Target, a putative pyridoxamine 5'-phosphate oxidase domain protein from the Terrabacteria group: MSTQQFTRNIDLDSARDLLERVPRACIGFADAQGPQAQPVTFVWLDKRYFIGIPDAVKRQPDAGQEVVLLVDEGVFFYDLRAVYVRGHVQPTLPPPNAQGSHRWFELFPIKIVAWDYGTLHEVEVPDEH

Starting design, a 92-residue minibinder: EAFDIDELTFEELNELLDEYLAEYVDEVKNSDDDPYDGVSKSVLRRQVDDRVEFQVDKLSEDFKDKNKGSLMKGLYEKQLVEIPDAIEYYRR

In silico complex, binder last:
């Protein structure tokens, strides 16, 4: 028996233009002080995910650490799509045209989900025994 | 530009957010490209709050952490970084 649920999940290709356009994002990661969300500079180039964290930020992710990247429309409130990327980061050279004093990381995805916050639709959720 | 947001309280964040949203509303209303066809600050504030709550729920699931306050603060701080860029977009 399946249970109907509502979801905001959309196909990633429906959010490709978001990844290409949005220059800022947020990452979530945890350390001994607990989880934190940190605003970051974001660059999607050649389908690779680059994250710039200002050097002044005291809590930086470690090489190889699992983080969650959250890319959304920011303050363009008429379009409510987002892309969530869980993966591991490694230090990297700044991407082309990077500005500011940042530590740069490449995010290697494990899981990618896209959603449109303004749209609910039904999906079936299989019963688990 | 990043804020040093560890120094702001939630009250200070809320005050700055309200100020920036009021400025944003003024810029959008004065532009040729108003996607909301007349937008109010209270509507935009509700959308920010809903977005942050949804994002906190998603991040909490992944980190299995009970301290949602630190996640919520970081996500509101992202809004403070984004709104000046959106204002500048409409000032052109």
């Amino acid at each position: 028996m399946s249970t109907q649920q509502f979801t905001r999940n959309i196909d990633l290709d429906s959010a490709r233009d978001l990844l290409e356009r949005v220059p800022r994002a947020c990452i979530g990661f945890a350390d001994a002080q607990g989880p934190q969300a940190q605003p970051v500079t974001f660059v999607w180039l050649d389908k690779r995910y680059f994250i710039g964290i200002p050097d002044a930020v005291k809590r930086q992710p470690d090489a190889g650490q699992e983080v969650v990247l959250l890319v959304d429309e920011g303050v363009f409130f008429y379009d409510l799509r987002a892309v969530y990327v869980r993966g591991h980061v490694q230090p990297t050279l700044p991407p082309p045209n990077a500005q500011g004093s940042h530590r740069w990381f490449e995010l290697f995805p494990i899981k990618i989900v896209a959603w449109d916050y303004g749209t609910l639709h039904e999906v079936e959720v299989p019963d688990e025994h | 530009e990043a804020f040093d947001i560890d120094e702001l309280t939630f009250e200070e964040l809320n005050e700055l957010l309200d100020e920036y949203l009021a400025e944003y509303v003024d810029e959008v209303k004065n532009s040729d490209d108003d996607p909301y066809d007349g937008v109010s600050k209270s509507v935009l504030r509700r959308q920010v709050d809903d977005r942050v709550e949804f994002q906190v729920d998603k991040l909490s699931e992944d980190f299995k952490d009970k301290n949602k306050g630190s996640l919520m603060k970081g996500l509101y701080e992202k809004q403070l970084v984004e709104i000046p860029d959106a204002i500048e977009y409409y000032r052109r």

The target's site combines a strand surface, including Cys26, Val68, Leu70 and Trp115, with a loop running from Asp72 to Leu80. The binder faces it mainly with its second and third helices. All structures and binding effects here are a prediction model's presumably reasonable guesses, not measurements. Each variant mutates the reference, the best binder so far.

## Variant 1: positions 63 and 83

What follows from changing Phe63 to Val and Ile83 to Tyr?

Prediction: Computed binding goes down. Phe63 lies against target Gly28, Phe29, Ala30 and Pro35, while Ile83 touches target Val75. The variant cannot be placed reliably. Valine may be too short to replace the ring, but either mutation could be responsible.

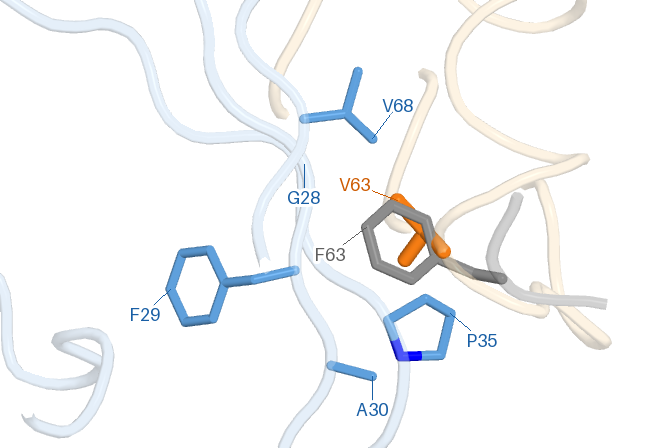
Phe63 to Val near target Gly28, Phe29, Ala30 and Pro35, with the old side chain gray, the new one orange and target residues blue. Throughout, dashed lines are the polar contacts of just the one model drawn; the text goes by what most predictions agree on, which may be fewer bonds.

## Variant 2: position 74

How does Gly74 to Leu, in the third helix, fare?

Prediction: The modelled interaction gets much weaker. The binder's glycine only grazes target Ala37 and Pro39, and with leucine no dependable binding arrangement emerges. Perhaps the helix passes too close to admit this side chain.

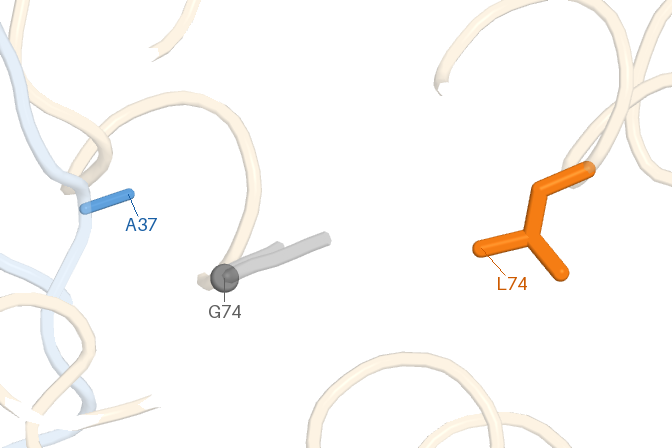
Gly74 to Leu, overlaid on the reference pose, near target Ala37.

## Variant 3: position 48

What about Val48 to Pro, in the second helix?

Prediction: It underperforms badly in silico. Val48 has no lasting target contact, yet the variant's placement becomes uncertain. Proline lacks the backbone NH used in helical hydrogen bonds, so it probably distorts a helix that carries much of the interface.

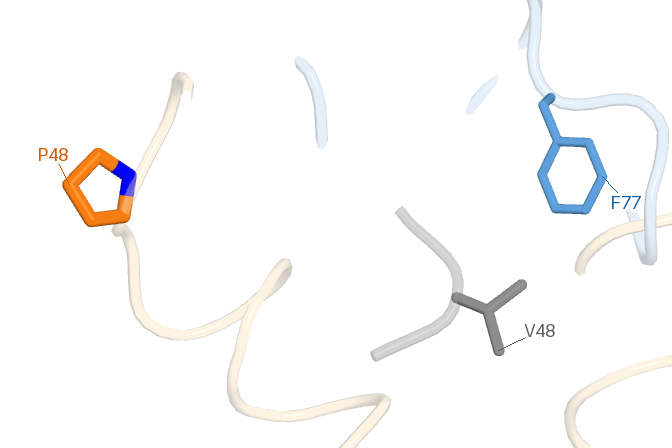
Val48 to Pro, overlaid on the reference pose, near target Phe77.

## Variant 4: positions 54 and 79

Suppose we change Phe54 to Gln and Gln79 to Trp?

Prediction: The pair is computed to be strongly unfavorable. Phe54 rests against target Trp115 and Tyr117, and Gln79 brushes target Gly74 and Val75. The variant finds no convincing fit. Lost aromatic packing, crowding by tryptophan, or both could explain this.

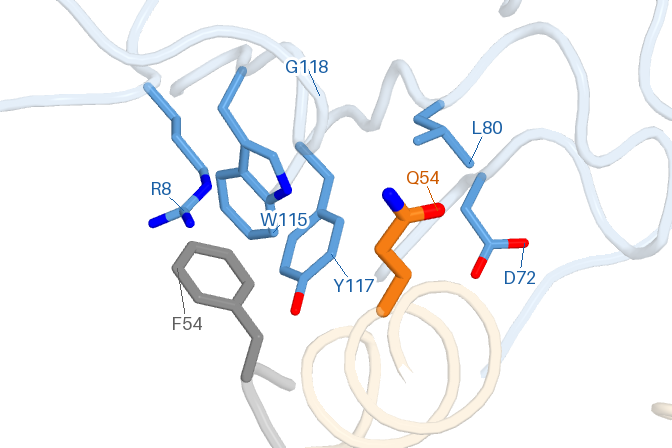
Phe54 to Gln, overlaid on the reference pose, near target Leu80, Trp115 and Tyr117.

## Variant 5: positions 44 and 51

Where do Leu44 to Trp and Arg51 to Asn take us?

Prediction: Computed binding goes down sharply. Leu44 has no regular partner, but Arg51 hydrogen-bonds to the backbone of target Gly74 and lies along target Phe77 and Leu80. The new complex is too uncertain to read. Asparagine may lack the reach, though the bulky tryptophan could also contribute.

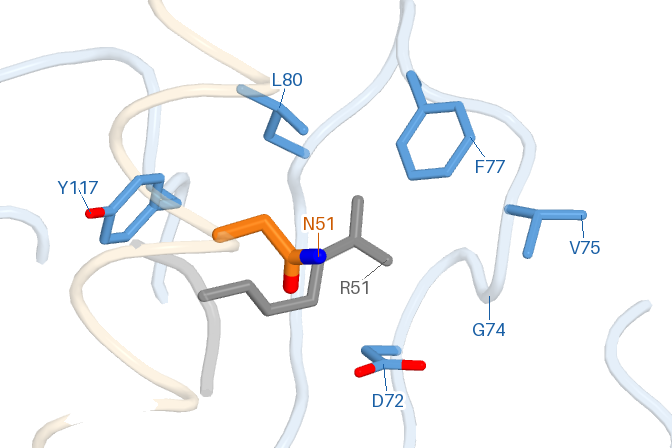
Arg51 to Asn, overlaid on the reference pose, near target Gly74, Phe77 and Leu80.

## Variant 6: position 74

What happens with Gly74 to Phe?

Prediction: The modelled interaction becomes far weaker. Glycine's light touch on target Ala37 and Pro39 gives way to an unresolved arrangement. Leucine and phenylalanine fare alike, suggesting little room for bulk here.

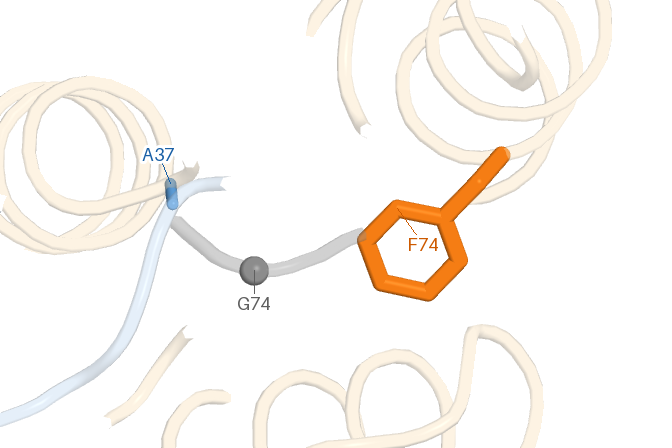
Gly74 to Phe, overlaid on the reference pose, near target Ala37.

## Variant 7: position 36

What does Tyr36 to Glu do in this binder loop?

Prediction: The variant underperforms in silico. Tyr36 hydrogen-bonds to the backbone of target Phe77 and leans on target Tyr78, whereas the glutamate variant has no trustworthy placement. A carboxylate probably makes a poor substitute for a ring among these aromatic residues.

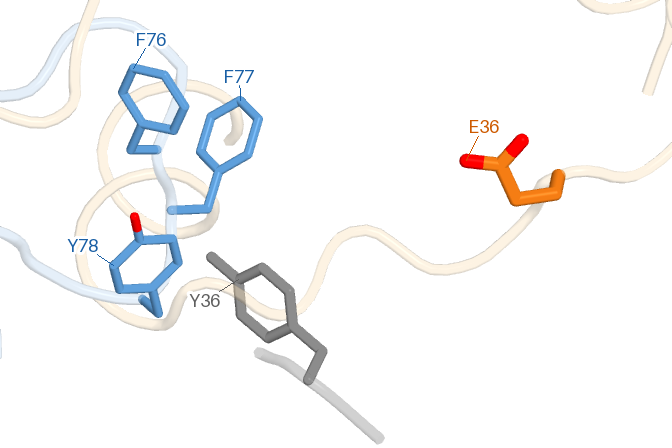
Tyr36 to Glu, overlaid on the reference pose, near target Phe76, Phe77 and Tyr78.

## Variant 8: position 5

And Ile5 to Ala, near the binder's N-terminus?

Prediction: Computed binding stays about level. Neither residue engages the target consistently. Elsewhere, binder Tyr36 picks up target Phe76 and binder Leu59 meets target Leu70, without a clear benefit. The starting design remains the reference.

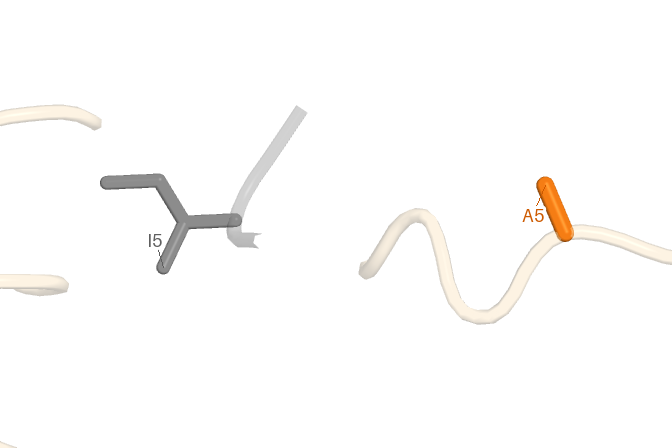
Ile5 to Ala, with the old binder overlaid on the new pose and no target residue close enough to draw.

## Variant 9: positions 43 and 70

What comes of Val43 to Glu together with Ser70 to Asp?

Prediction: The modelled interaction gets much stronger. Ser70, in the third helix, hydrogen-bonds to the backbone of target Pro35. Asp70 instead sits against target Gln36 and forms a salt bridge with target Arg59. Position 43 has no stable contact before or after.

The new charge pair is a plausible cause, although neither mutation is tested alone. Binder Tyr36 also gains target Phe76, while binder Asp62 loses its hydrogen bond to target Tyr84. Both mutations enter the reference.

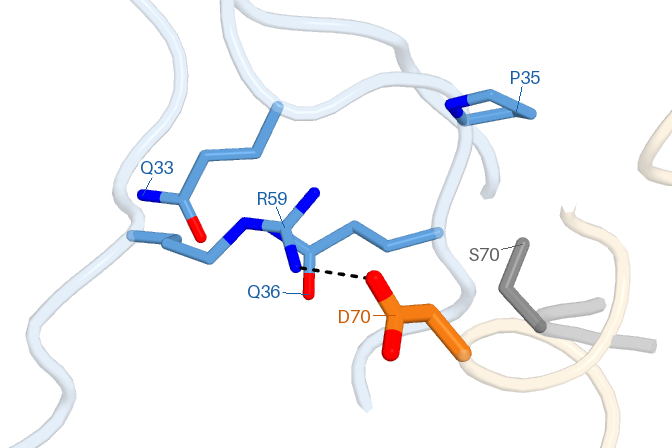
Ser70 to Asp near target Pro35, Gln36 and Arg59.

## Variant 10: position 55

How does the second helix respond to Gln55 to Tyr?

Prediction: The mutation is computed to be favorable. Glutamine touches target Leu70 and hydrogen-bonds to target Asp72. Tyrosine keeps both interactions and also packs against that aspartate, so its ring probably fills the space better while still offering a donor.

Other contacts shift too: binder Asp62 regains its bond to target Tyr84, binder Tyr36 leaves target Tyr78, and binder Glu82 comes near the similarly charged target Asp72. Tyr55 is carried forward.

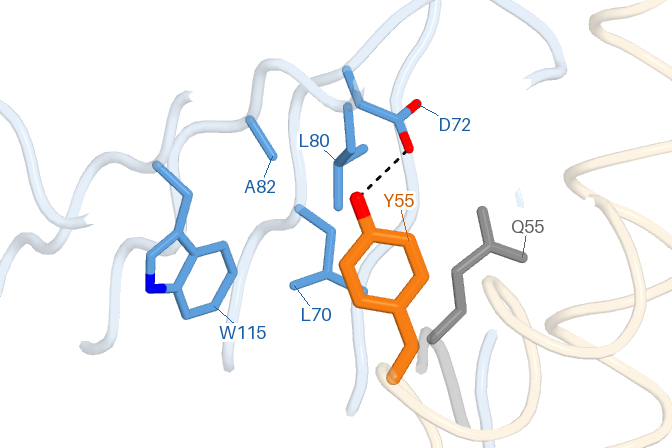
Gln55 to Tyr near target Leu70, Asp72 and Leu80.

## Variant 11: positions 36 and 51

What if we combine Tyr36 to Phe with Arg51 to Met?

Prediction: Computed binding goes down. In this reference, Tyr36 touches target Phe76 and hydrogen-bonds to target Asp79, while Phe36 contacts target Tyr78 instead. Arg51 forms a salt bridge with target Asp72 and hydrogen-bonds to the loop's backbone, whereas Met51 only nestles against the loop. New packing around target Phe76 apparently cannot repay the lost polar bonds, though we cannot apportion the cost.

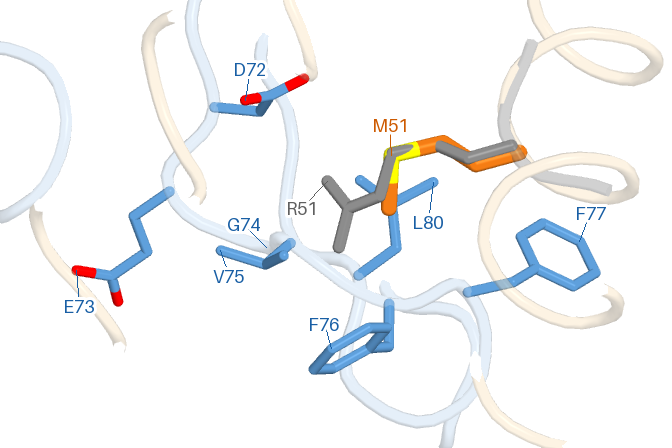
Arg51 to Met beside target Asp72, Val75, Phe76 and Phe77.

## Variant 12: positions 35 and 62

How do Pro35 to Arg and Asp62 to Ala fare together?

Prediction: They outperform the reference in silico. Binder position 35, in a loop, makes no sustained contact either way. Asp62 touches target Val68 and Tyr84 and hydrogen-bonds to the latter, while Ala62 bonds through its backbone to target Arg86. Binder Tyr24, Tyr36 and Leu59 gain packing against target Phe76, Asp79 and Gly28, respectively.

A smaller residue may let the helix settle, but the contacts do not establish which mutation helps. Both join the reference.

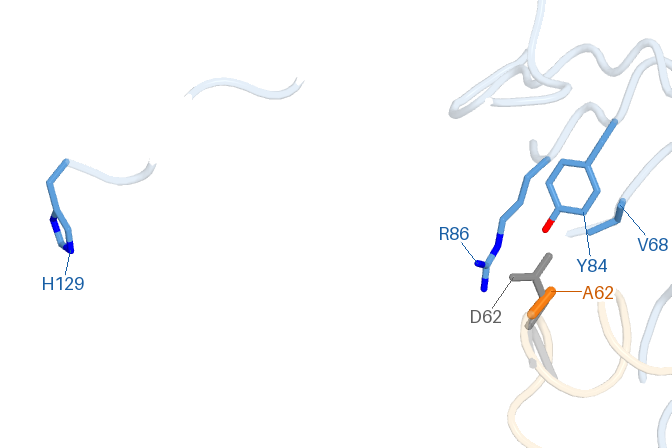
Asp62 to Ala near target Val68, Tyr84 and Arg86.

## Variant 13: position 50

What is the effect of Asp50 to Trp, in the second helix?

Prediction: It is computed to be roughly neutral. Both residues touch target Phe77, so the larger ring finds no new partner. Meanwhile, binder Tyr36 loses packing against target Asp79, and binder Arg51 loses its bond to the backbone of target Val75. Asp50 stays.

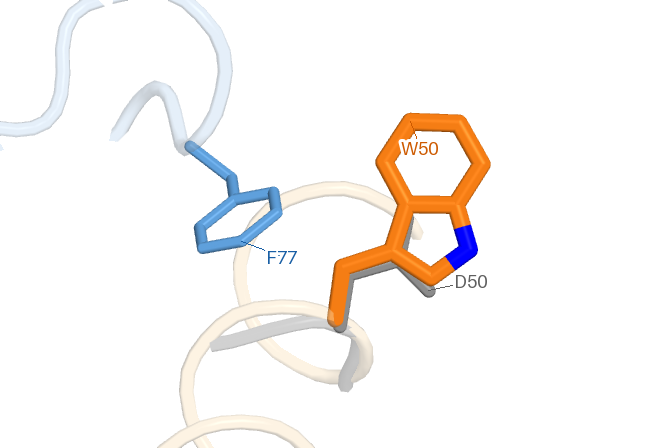
Asp50 to Trp beside target Phe77.

## Variant 14: positions 47 and 51

What results from Gln47 to Asn with Arg51 to Met?

Prediction: The modelled interaction gets weaker. Gln47 lies against target Phe76 and Tyr78 and hydrogen-bonds to the backbone of target Phe77 and Tyr78. Arg51 holds Asp72 and the backbone of the same target loop. Neither replacement keeps a consistent contact, suggesting a looser grip, with either or both mutations responsible.

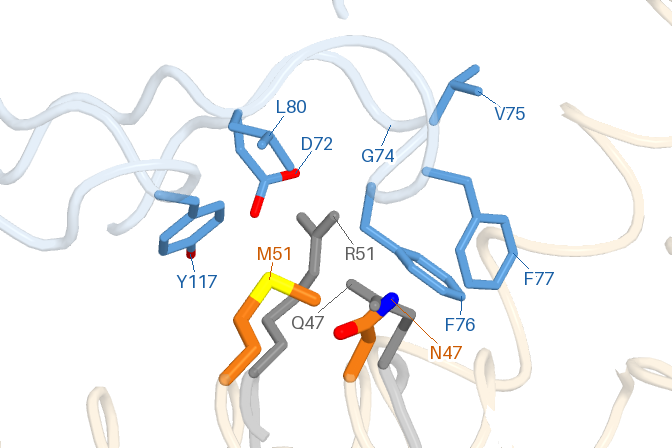
Gln47 to Asn and Arg51 to Met near target Asp72, Phe76 and Phe77.

## Variant 15: position 59

What happens on changing Leu59 to Ile, in the second helix?

Prediction: It underperforms in silico. Both isomers contact target Gly28, Val68 and Leu70. Elsewhere, some packing is gained, while binder Glu77 leaves target Pro39. These contacts do not explain the decline, though isoleucine's branching near the backbone may suit the helix less well.

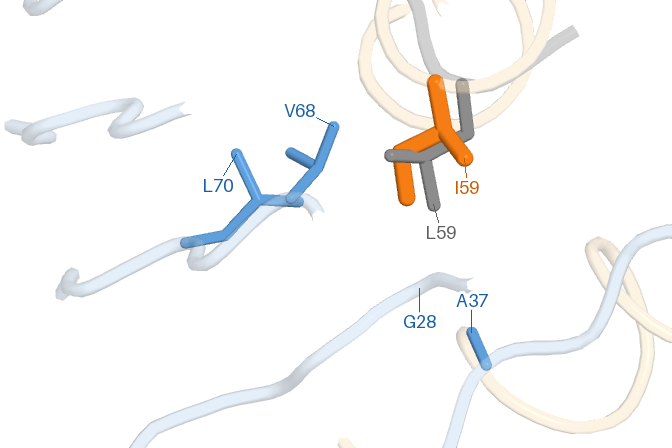
Leu59 to Ile near target Gly28, Val68 and Leu70.

## Variant 16: position 51

What does Arg51 to Met do by itself?

Prediction: Computed binding goes down. Arginine pairs with target Asp72 and hydrogen-bonds to the backbone of target Gly74, Val75 and Phe76. Methionine packs against target Val75, Phe76, Phe77 and Leu80 but makes none of those bonds. Binder Glu77 also loses target Pro39. With the mutation isolated, we can more safely infer that arginine's charged, hydrogen-bonding tip matters.

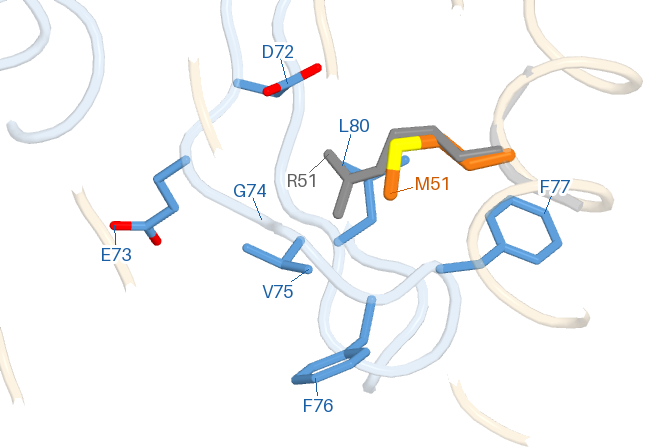
Arg51 to Met beside target Asp72, Gly74, Val75 and Phe76.

## What the target asks of a binder

The best design comes from variant 12 and carries Pro35 to Arg, Val43 to Glu, Gln55 to Tyr, Asp62 to Ala and Ser70 to Asp. It far outperforms the start in silico, with a confidently predicted interface.

Final design: EAFDIDELTFEELNELLDEYLAEYVDEVKNSDDDRYDGVSKSELRRQVDDRVEFYVDKLSEAFKDKNKGDLMKGLYEKQLVEIPDAIEYYRR

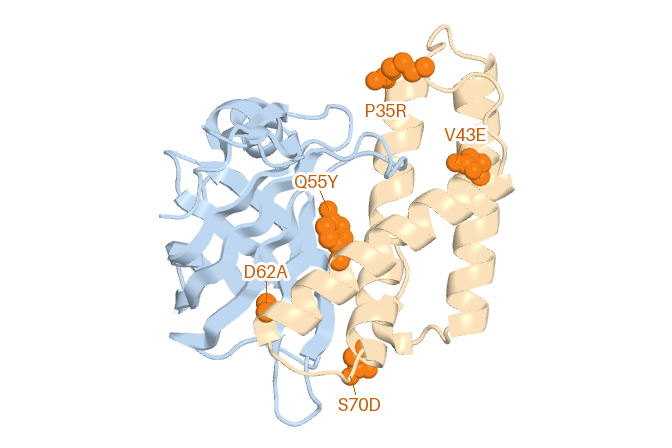
The final complex, with the target pale blue, the binder pale orange and side chains that differ from the start as orange spheres.

At the target's Asp72 to Leu80 loop, the predictions favor side chains that both pack and hydrogen-bond. Single mutations support binder Arg51, Tyr55 and Tyr36, while Gln47 is supported by its contacts and a paired mutation.

Over the strands, they favor hydrophobic cover: leucine rather than isoleucine at binder position 59 and, on evidence from pairs, Phe54 against target Trp115 and Phe63 against target Gly28 to Ala30. An acidic residue at binder position 70, facing target Arg59, and a small one at 62 also appear suitable, although each arrives with a second mutation.

The predictions argue against bulk at binder position 74, proline at 48 within the helix, glutamate at 36, and trading the polar bonds of Arg51 for hydrophobic contact alone.